User: A binder lying along the helices of the rosid BnaC08g15010D protein has to cover greasy side chains while accommodating the charged ones beside them. What chemistry suits such a site?

The target is: MTRVALLLFSSIFSVSDDLRRGSMERSKSFFKALHELKNLRPQLYSAADYCEKSYLHSEQKQMVLDNLKEYTVKALVNVVDHLGTVASKLTNLFDQQSSDVSTMELRASCVSQVNKTGIH

The starting minibinder is: SLRERLERIAERILRIPSDDIRAFARLIARLLDIIIEFIDSDDDDDEDERLEGLFDRLEDAIDEFRREES

Co-folded model of the target and the binder:
């Protein structure tokens, strides 16, 4: 169990019942994201092998590889936002302040918009 | 700021050339390993310093890839 996961579990036991469900959902999301990252590696090599062995036009190969790039960026953003959300949540609990945890969805949407409109 | 740096790293990842499919796959797998190692580390350092270290390692891997490709 990673240190971040330990902090999440400790925070769950320290928070009021009103915040407990939100903290459990973030812990499940973090473990799910970690599991998906670990599973991506064989899928990535399989996709690259498929592109090299298959009769694909350059555009089809590029689209597959671009989708893998986007997935990698989303995974990175999710990890960074998850850790930032956990740290902010712990600070707010010590200051008796609940924070809004919807920021992760907004940030993922911003990264998606950048990908669609070009890179700044 | 850390957010601006994250956005620049995301932009660099999106711009990685895909001409050598196997070299590309190796780079992406290395970037994911760096992220996974960051998650698995149990470091007591300041989280901002930890994130700066993560970003440094990701940029170094991308820089090495671009040098090897040229």
């Amino acid at each position: 169990m990673t240190r971040v996961a330990l902090l999440l579990f400790s925070s769950i036991f320290s928070v009021s019942d009103d915040l407990r469900r939100g903290s459990m959902e973030r812990s499940k999301s973090f473990f799910k994201a970690l599991h998906e990252l670990k599973n991506l590696r064989p899928q990535l090599y399989s996709a690259a092998d498929y592109c090299e062995k298959s009769y694909l036009h350059s555009e089809q190969k590029q689209m597959v590889l671009d989708n893998l790039k986007e997935y990698t960026v989303k995974a990175l953003v999710n990890v960074v936002d998850h850790l930032g959300t956990v740290a902010s949540k712990l600070t707010n609990l010590f200051d008796q302040q609940s924070s809004d945890v919807s920021t992760m969805e907004l940030r993922a949407s911003c990264v998606s918009q950048v990908n669609k409109t070009g890179i700044h | 700021s850390l957010r601006e740096r994250l956005e620049r790293i995301a932009e660099r990842i999106l711009r990685i050339p895909s001409d050598d499919i196997r070299a590309f796959a190796r780079l992406i797998a290395r970037l994911l390993d760096i992220i996974i190692e960051f998650i698995d580390s149990d470091d007591d350092d300041d989280e901002d310093e930890r994130l700066e270290g993560l970003f440094d390692r990701l940029e170094d891997a991308i820089d090495e890839f671009r040098r090897e490709e040229s």

Model: Each step tests replacements in the binder against the reference, the best design so far. All structures and effects here come from computation, not experiment.

User: Does F24M/I28L/R50M make this a better binder?

Model: Yes, it is predicted to, and this becomes the reference. M24 keeps the old ring's contacts with target L65 and K69. L28, also in helix 2, adds target L68 to L44 and T72. In helix 3, M50 reaches target R3, which arginine may have repelled. No single replacement can take the credit.

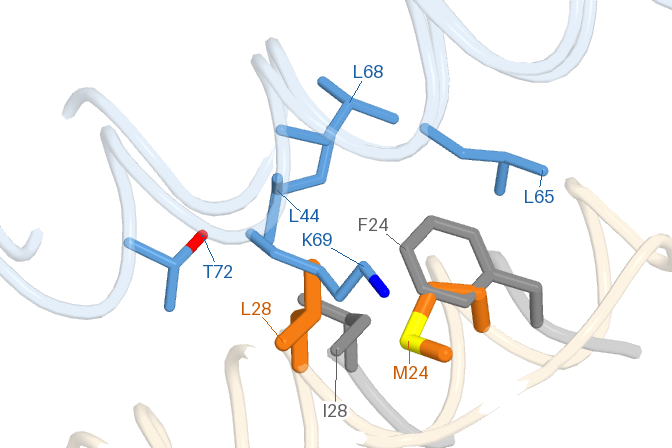
I28L and F24M, old side chains gray and new ones orange, with target L44, L65, L68, K69 and T72 in blue. Throughout, dashed lines are the polar contacts of just the one model drawn; only those that persist from model to model count as bonds in the text.

User: Gain, loss or no change from A10L/D40S?

Model: A large predicted loss, with no reliable placement of the binder. A10 in helix 1 only grazes target V73 and V77, as D40 does target M1. Leucine may need more room than that gap offers.

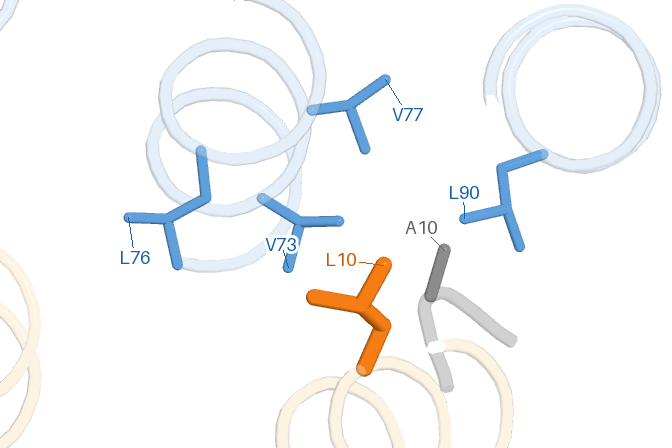
A10L beside target V73, L76 and V77.

User: Is D19S/I39Y an upgrade over the reference?

Model: No, a steep predicted downgrade, leaving no convincing complex. Loop residue D19 only skims the target, whereas I39 rests against target F30 and L34 and forms a backbone hydrogen bond with M1. Tyrosine is perhaps too bulky there.

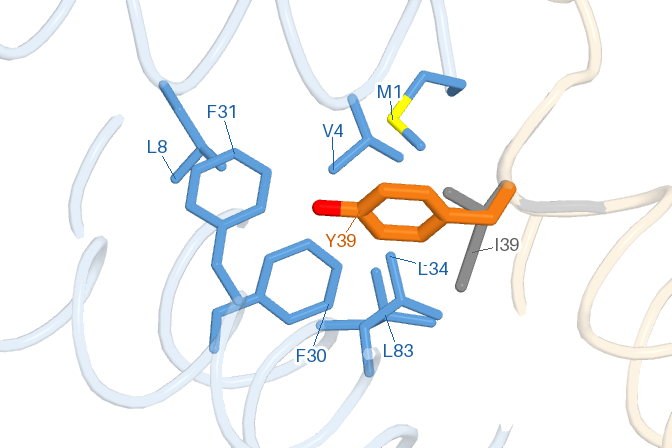
I39Y laid onto the earlier pose, near target M1, F30 and L34.

User: Can you tell me whether R22K/L32Y damages the interface?

Model: Yes, predicted binding suffers. Lysine loses R22's salt bridge to target D49 despite keeping the charge. Y32 retains target L37 and L76 and adds A75, but gives up L40, R41 and T72. Contacts elsewhere with target R3 and L7 also disappear.

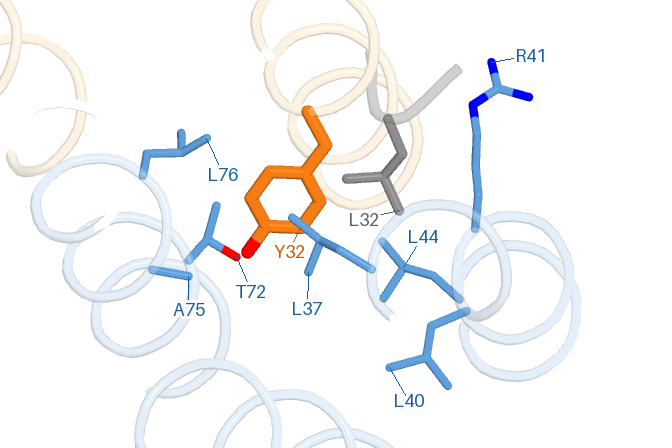
L32Y among target L37, L40, R41, A75 and L76.

User: How would L2M/I36E change the interaction?

Model: It is expected to weaken it. Binder position 2 makes no lasting contact either way, and E36 meets target L37 and K38 just as isoleucine does. The contacts don't explain the decline, though partly burying a charge could be costly.

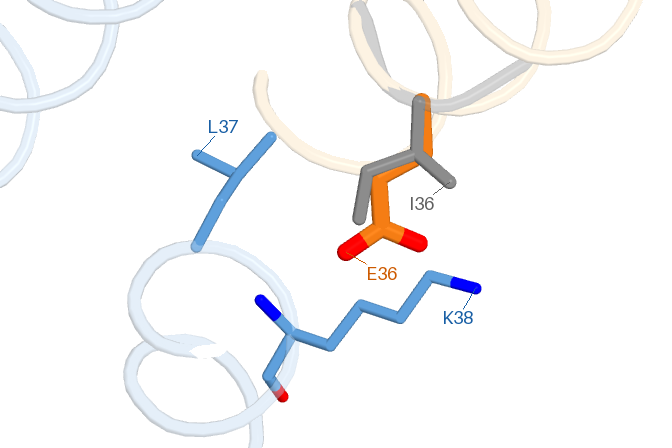
I36E by target L37 and K38, with the old binder laid onto the new pose.

User: Suppose A10W/D20N/M24Y goes in. What happens to binding?

Model: Predicted binding falls sharply, and the binder's position becomes uncertain. D20N removes a like charge near target E52, which ought to help. That casts suspicion on the large rings replacing A10, near target V73, and M24, against target L65 and K69.

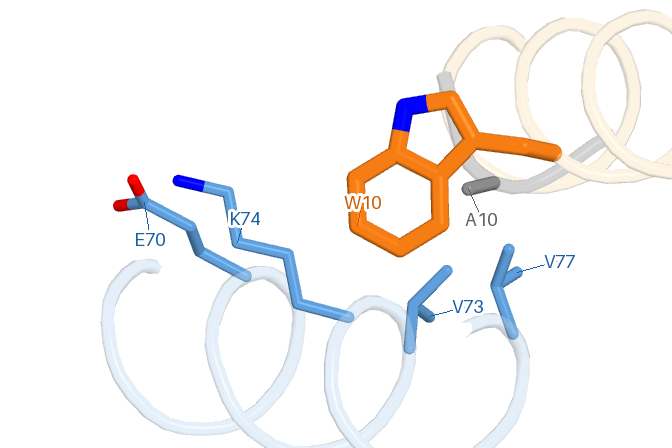
A10W near target E70, V73, K74 and V77.

User: Does L28W/D40W/D43Q make a better binder?

Model: No, a far worse one in the prediction, with no dependable pose. L28 nestles among target L44, L68 and T72, where tryptophan may not fit. Binder D40 contributes little contact, but D43 has a backbone hydrogen bond with target R3, so the blame may be shared.

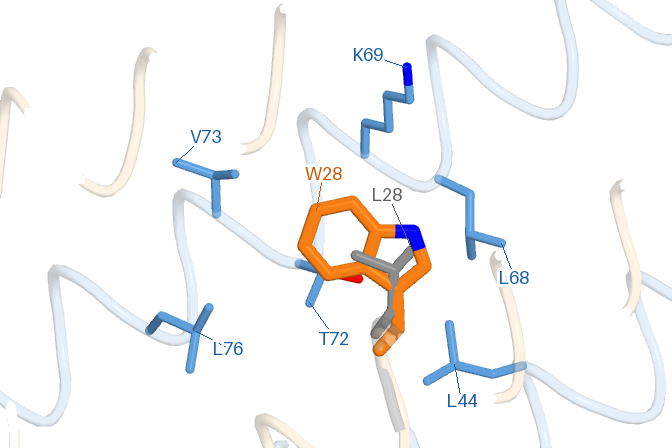
L28W among target L44, L68 and T72.

User: Gain, loss or no change from F38V/F55Y?

Model: A predicted gain, and both enter the reference. V38 in helix 2 gives up phenylalanine's contact with target L83, while Y55 in helix 3 sits more loosely against target V80. Contacts with target R3 and L7 go too, so the contacts leave this gain unexplained.

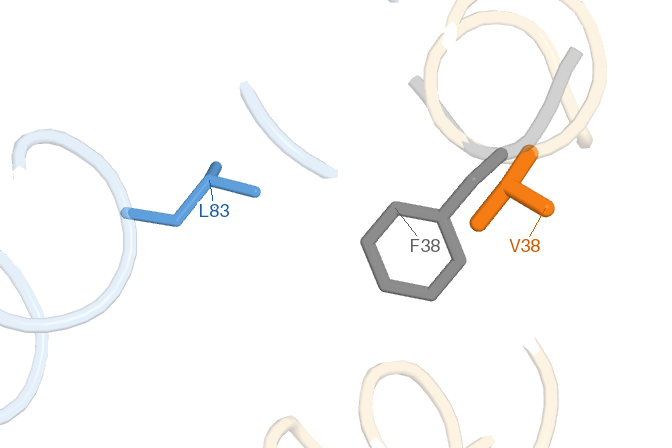
F38V beside target L83.

User: Is I36N/D44E an upgrade?

Model: No, a predicted sideways move, so the reference stays. N36 loosens isoleucine's hold on target L37 and K38, and loop position 44 stays unengaged. New contacts elsewhere, including binder M50 with target L83, may compensate.

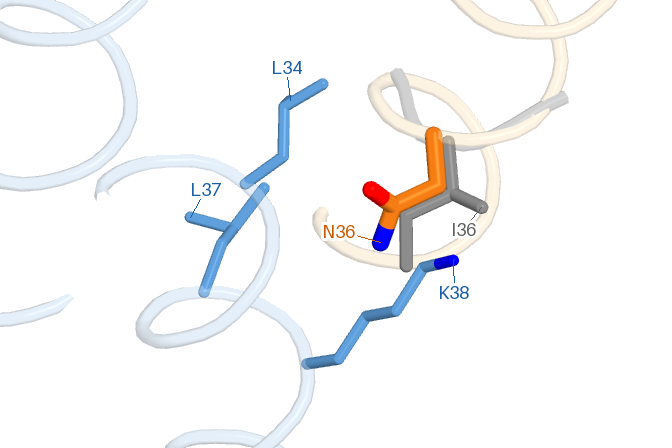
I36N near target L34, L37 and K38.

User: Does S18V/I36N damage the interface?

Model: Yes, modelled binding suffers badly. N36 loosens as before, and binder I21 loses target L68. Since I36N is tolerated alongside D44E, S18V is the likelier cause. Both serine and valine merely brush target Q62 and L65, so the branched side chain may instead distort the loop.

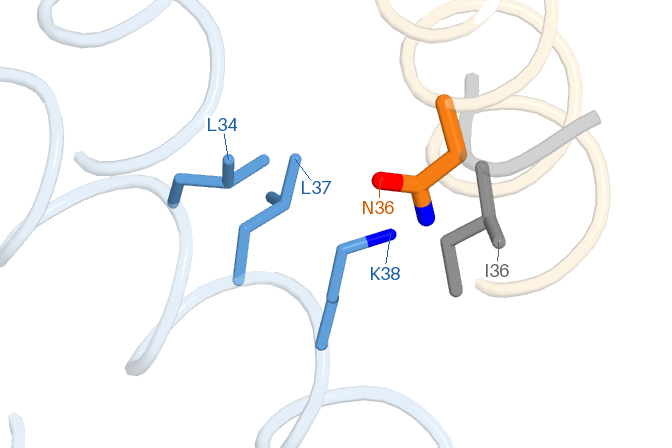
I36N with target L34, L37 and K38.

User: How would L32G/D43E change the interaction?

Model: It is predicted to strengthen it greatly, making this the reference. Glycine surrenders leucine's packing against target L37, L40, R41, T72 and L76, while loop position 43 has no steady partner before or after. The binder shifts: its L6, I13 and I21 gain target L76, T72 and E52, respectively, as some older contacts lapse. Removing bulk from helix 2 plausibly lets the whole binder seat better.

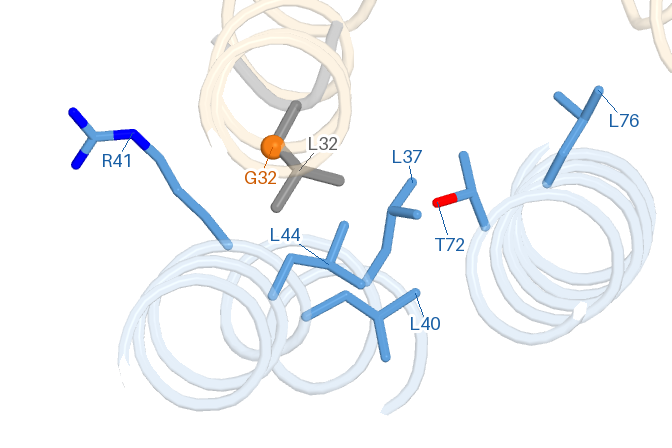
L32G among target L37, L40, R41, L44, T72 and L76.

User: What happens to binding with I21V/D45G/L58V?

Model: Computed binding drops steeply. V21 keeps target L65 but trades E52 and Y55 for A48, C51 and K61. V58 no longer reaches target L76, and G45 loses a faint touch on target L90. The pose moves, undoing the recent gains at binder L6 and I13, so the longer side chains may hold that seating in place.

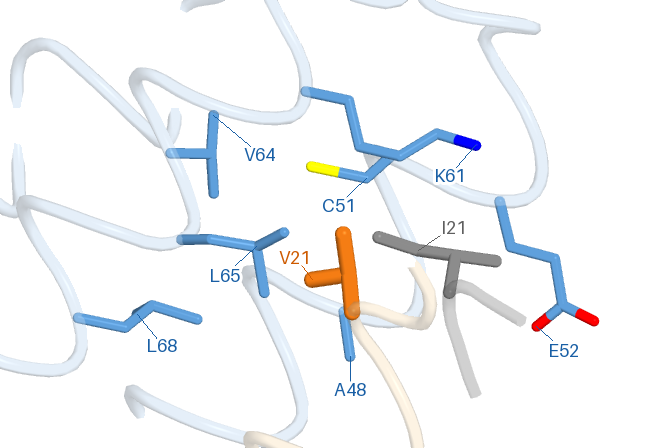
I21V near target A48, C51, E52, K61 and L65.

User: Does L28D/L58G improve the binder?

Model: No, it is predicted to be much worse, with no trustworthy pose. L28 now lies among target L44, A47, A48, Y71 and T72, where aspartate would probably bury an unpaired charge. Glycine at 58 removes the side chain touching target L76 and may loosen helix 3.

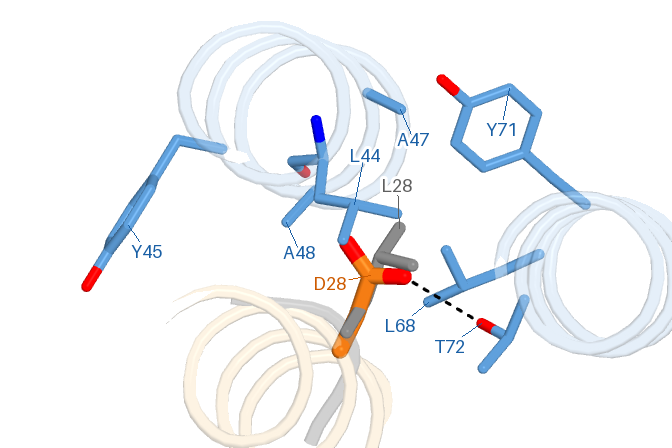
L28D among target L44, A47, A48, Y71 and T72.

User: Gain, loss or no change from I16L/L54F?

Model: Essentially no predicted change, and neither is kept. L16 preserves the hydrogen bond to target K69, which uses the loop's backbone. F54 adds target L76 and V80 to V79 and L83, but binder L31 loses the first and L51 the second. The ring seems just to take over its neighbours' packing.

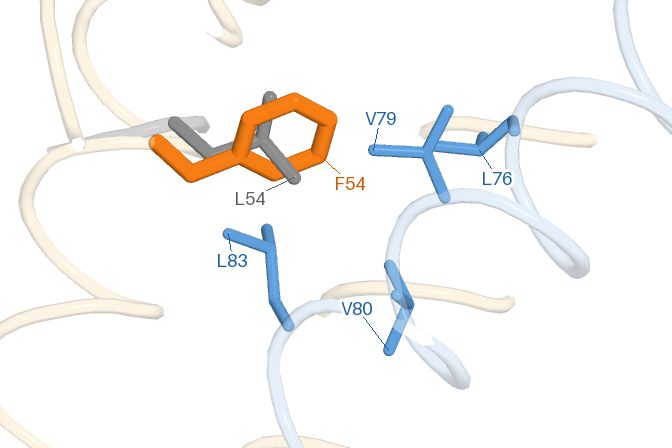
L54F against target L76, V79, V80 and L83.

User: Is I39V/D45G an upgrade over the reference?

Model: No, a predicted downgrade. V39 keeps target L34 but exchanges L37 and K38 for L83, and G45 loses its light contact with target L90. The binder slides, and its L6, A10 and I13 lose packing partners, which may account for the cost.

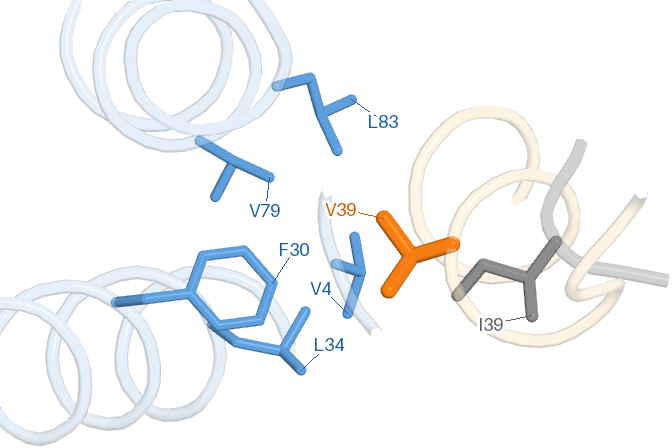
I39V near target L34 and L83, with the old binder laid onto the new pose.

User: Would D40A/Y55D damage the interface?

Model: Yes, binding is expected to suffer severely, and no clear arrangement emerges. D40 has no steady target partner, whereas Y55 now leans on target V80. Putting a charge against that nonpolar surface is the likelier problem.

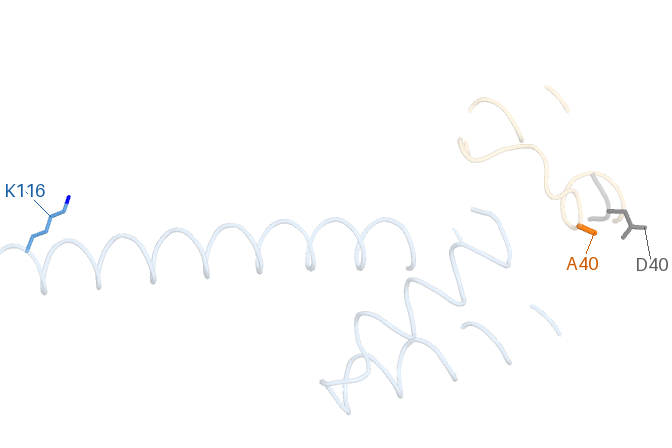
D40A with target K116.

User: How would I21V/A25S change the interaction?

Model: It would greatly weaken it, by prediction, leaving the pose unresolved. I21 lies against target E52, Y55 and L65, and A25 against target A48 and E52. Valine shortens the reach, and serine adds a hydroxyl where space may be tight. Both steps containing I21V fare badly, but neither isolates it.

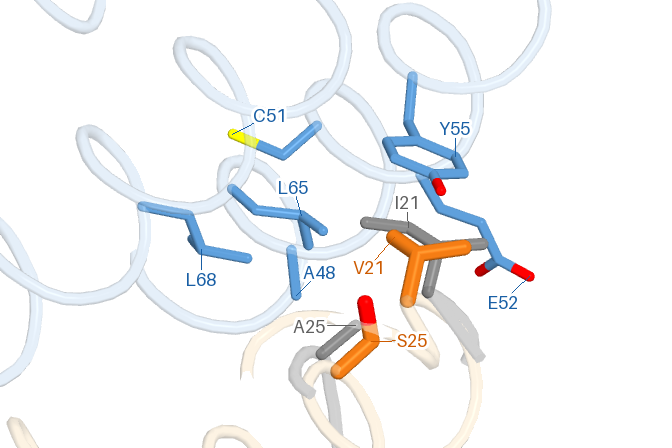
I21V and A25S near target A48, E52, Y55 and L65.

User: If A29G/E47G goes in, what happens to binding?

Model: Predicted binding decreases greatly. G29 swaps alanine's packing against target Y45 for a backbone hydrogen bond to R41. G47 largely loses glutamate's contacts with target G84 and A87. The pose shifts, rearranging helix 1's contacts, and the glycines may also destabilize their helices.

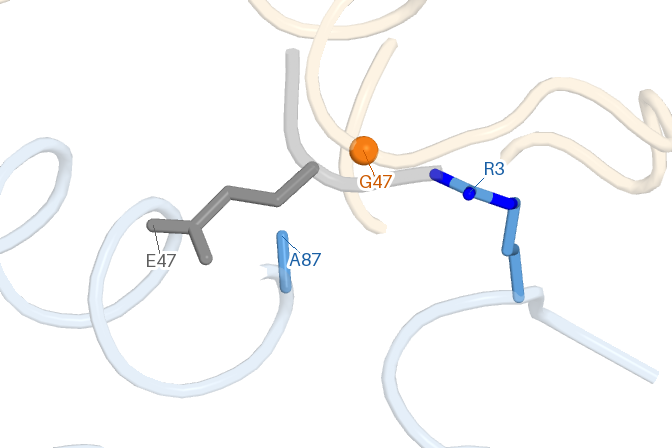
E47G near target R3 and A87, with the old binder laid onto the new pose.

User: Which design comes out best overall?

Model: The one carrying F24M/I28L/L32G/F38V/D43E/R50M/F55Y, which has a confidently modelled interface and is predicted to bind far better than the start.

Its sequence is: SLRERLERIAERILRIPSDDIRAMARLLARLGDIIIEVIDSDEDDDEDEMLEGLYDRLEDAIDEFRREES

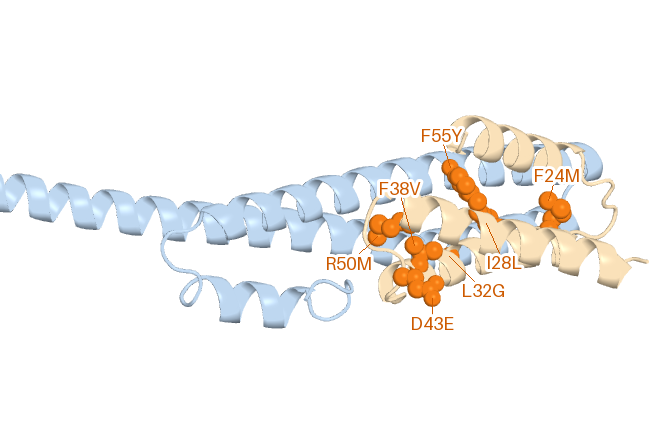
The final complex, target pale blue and binder pale orange, with side chains that differ from the start as orange spheres.

User: What does this target want from a binder?

Model: The predictions favor a broad face of mostly medium-sized nonpolar side chains. Binder L6, I13 and L14 cover the target helix from K69 to V80. Binder I21, M24, L28 and L31 span the target helices bearing L44 and T72, while binder I35, I36 and I39 cover target L34 to R41. Binder M50, L51, L54, Y55 and L58 line target L76 to A87. Polar links complete the interface: binder R22 and D33 form salt bridges with target E52 and R41, and binder I16's backbone bonds to target K69.

They also favor small residues in the binder's apparent tight spots: alanine at 10, 25 and 29, and glycine at 32. Since replacements come in groups, the cautions are inferences: avoid bulk at 10, aromatic rings at 28, 32 and 39, negative charge at 28, 36 and 55, valine at 18, and shorter side chains at 21, 39 and 58. How the whole binder seats appears to matter more than how much any one residue touches.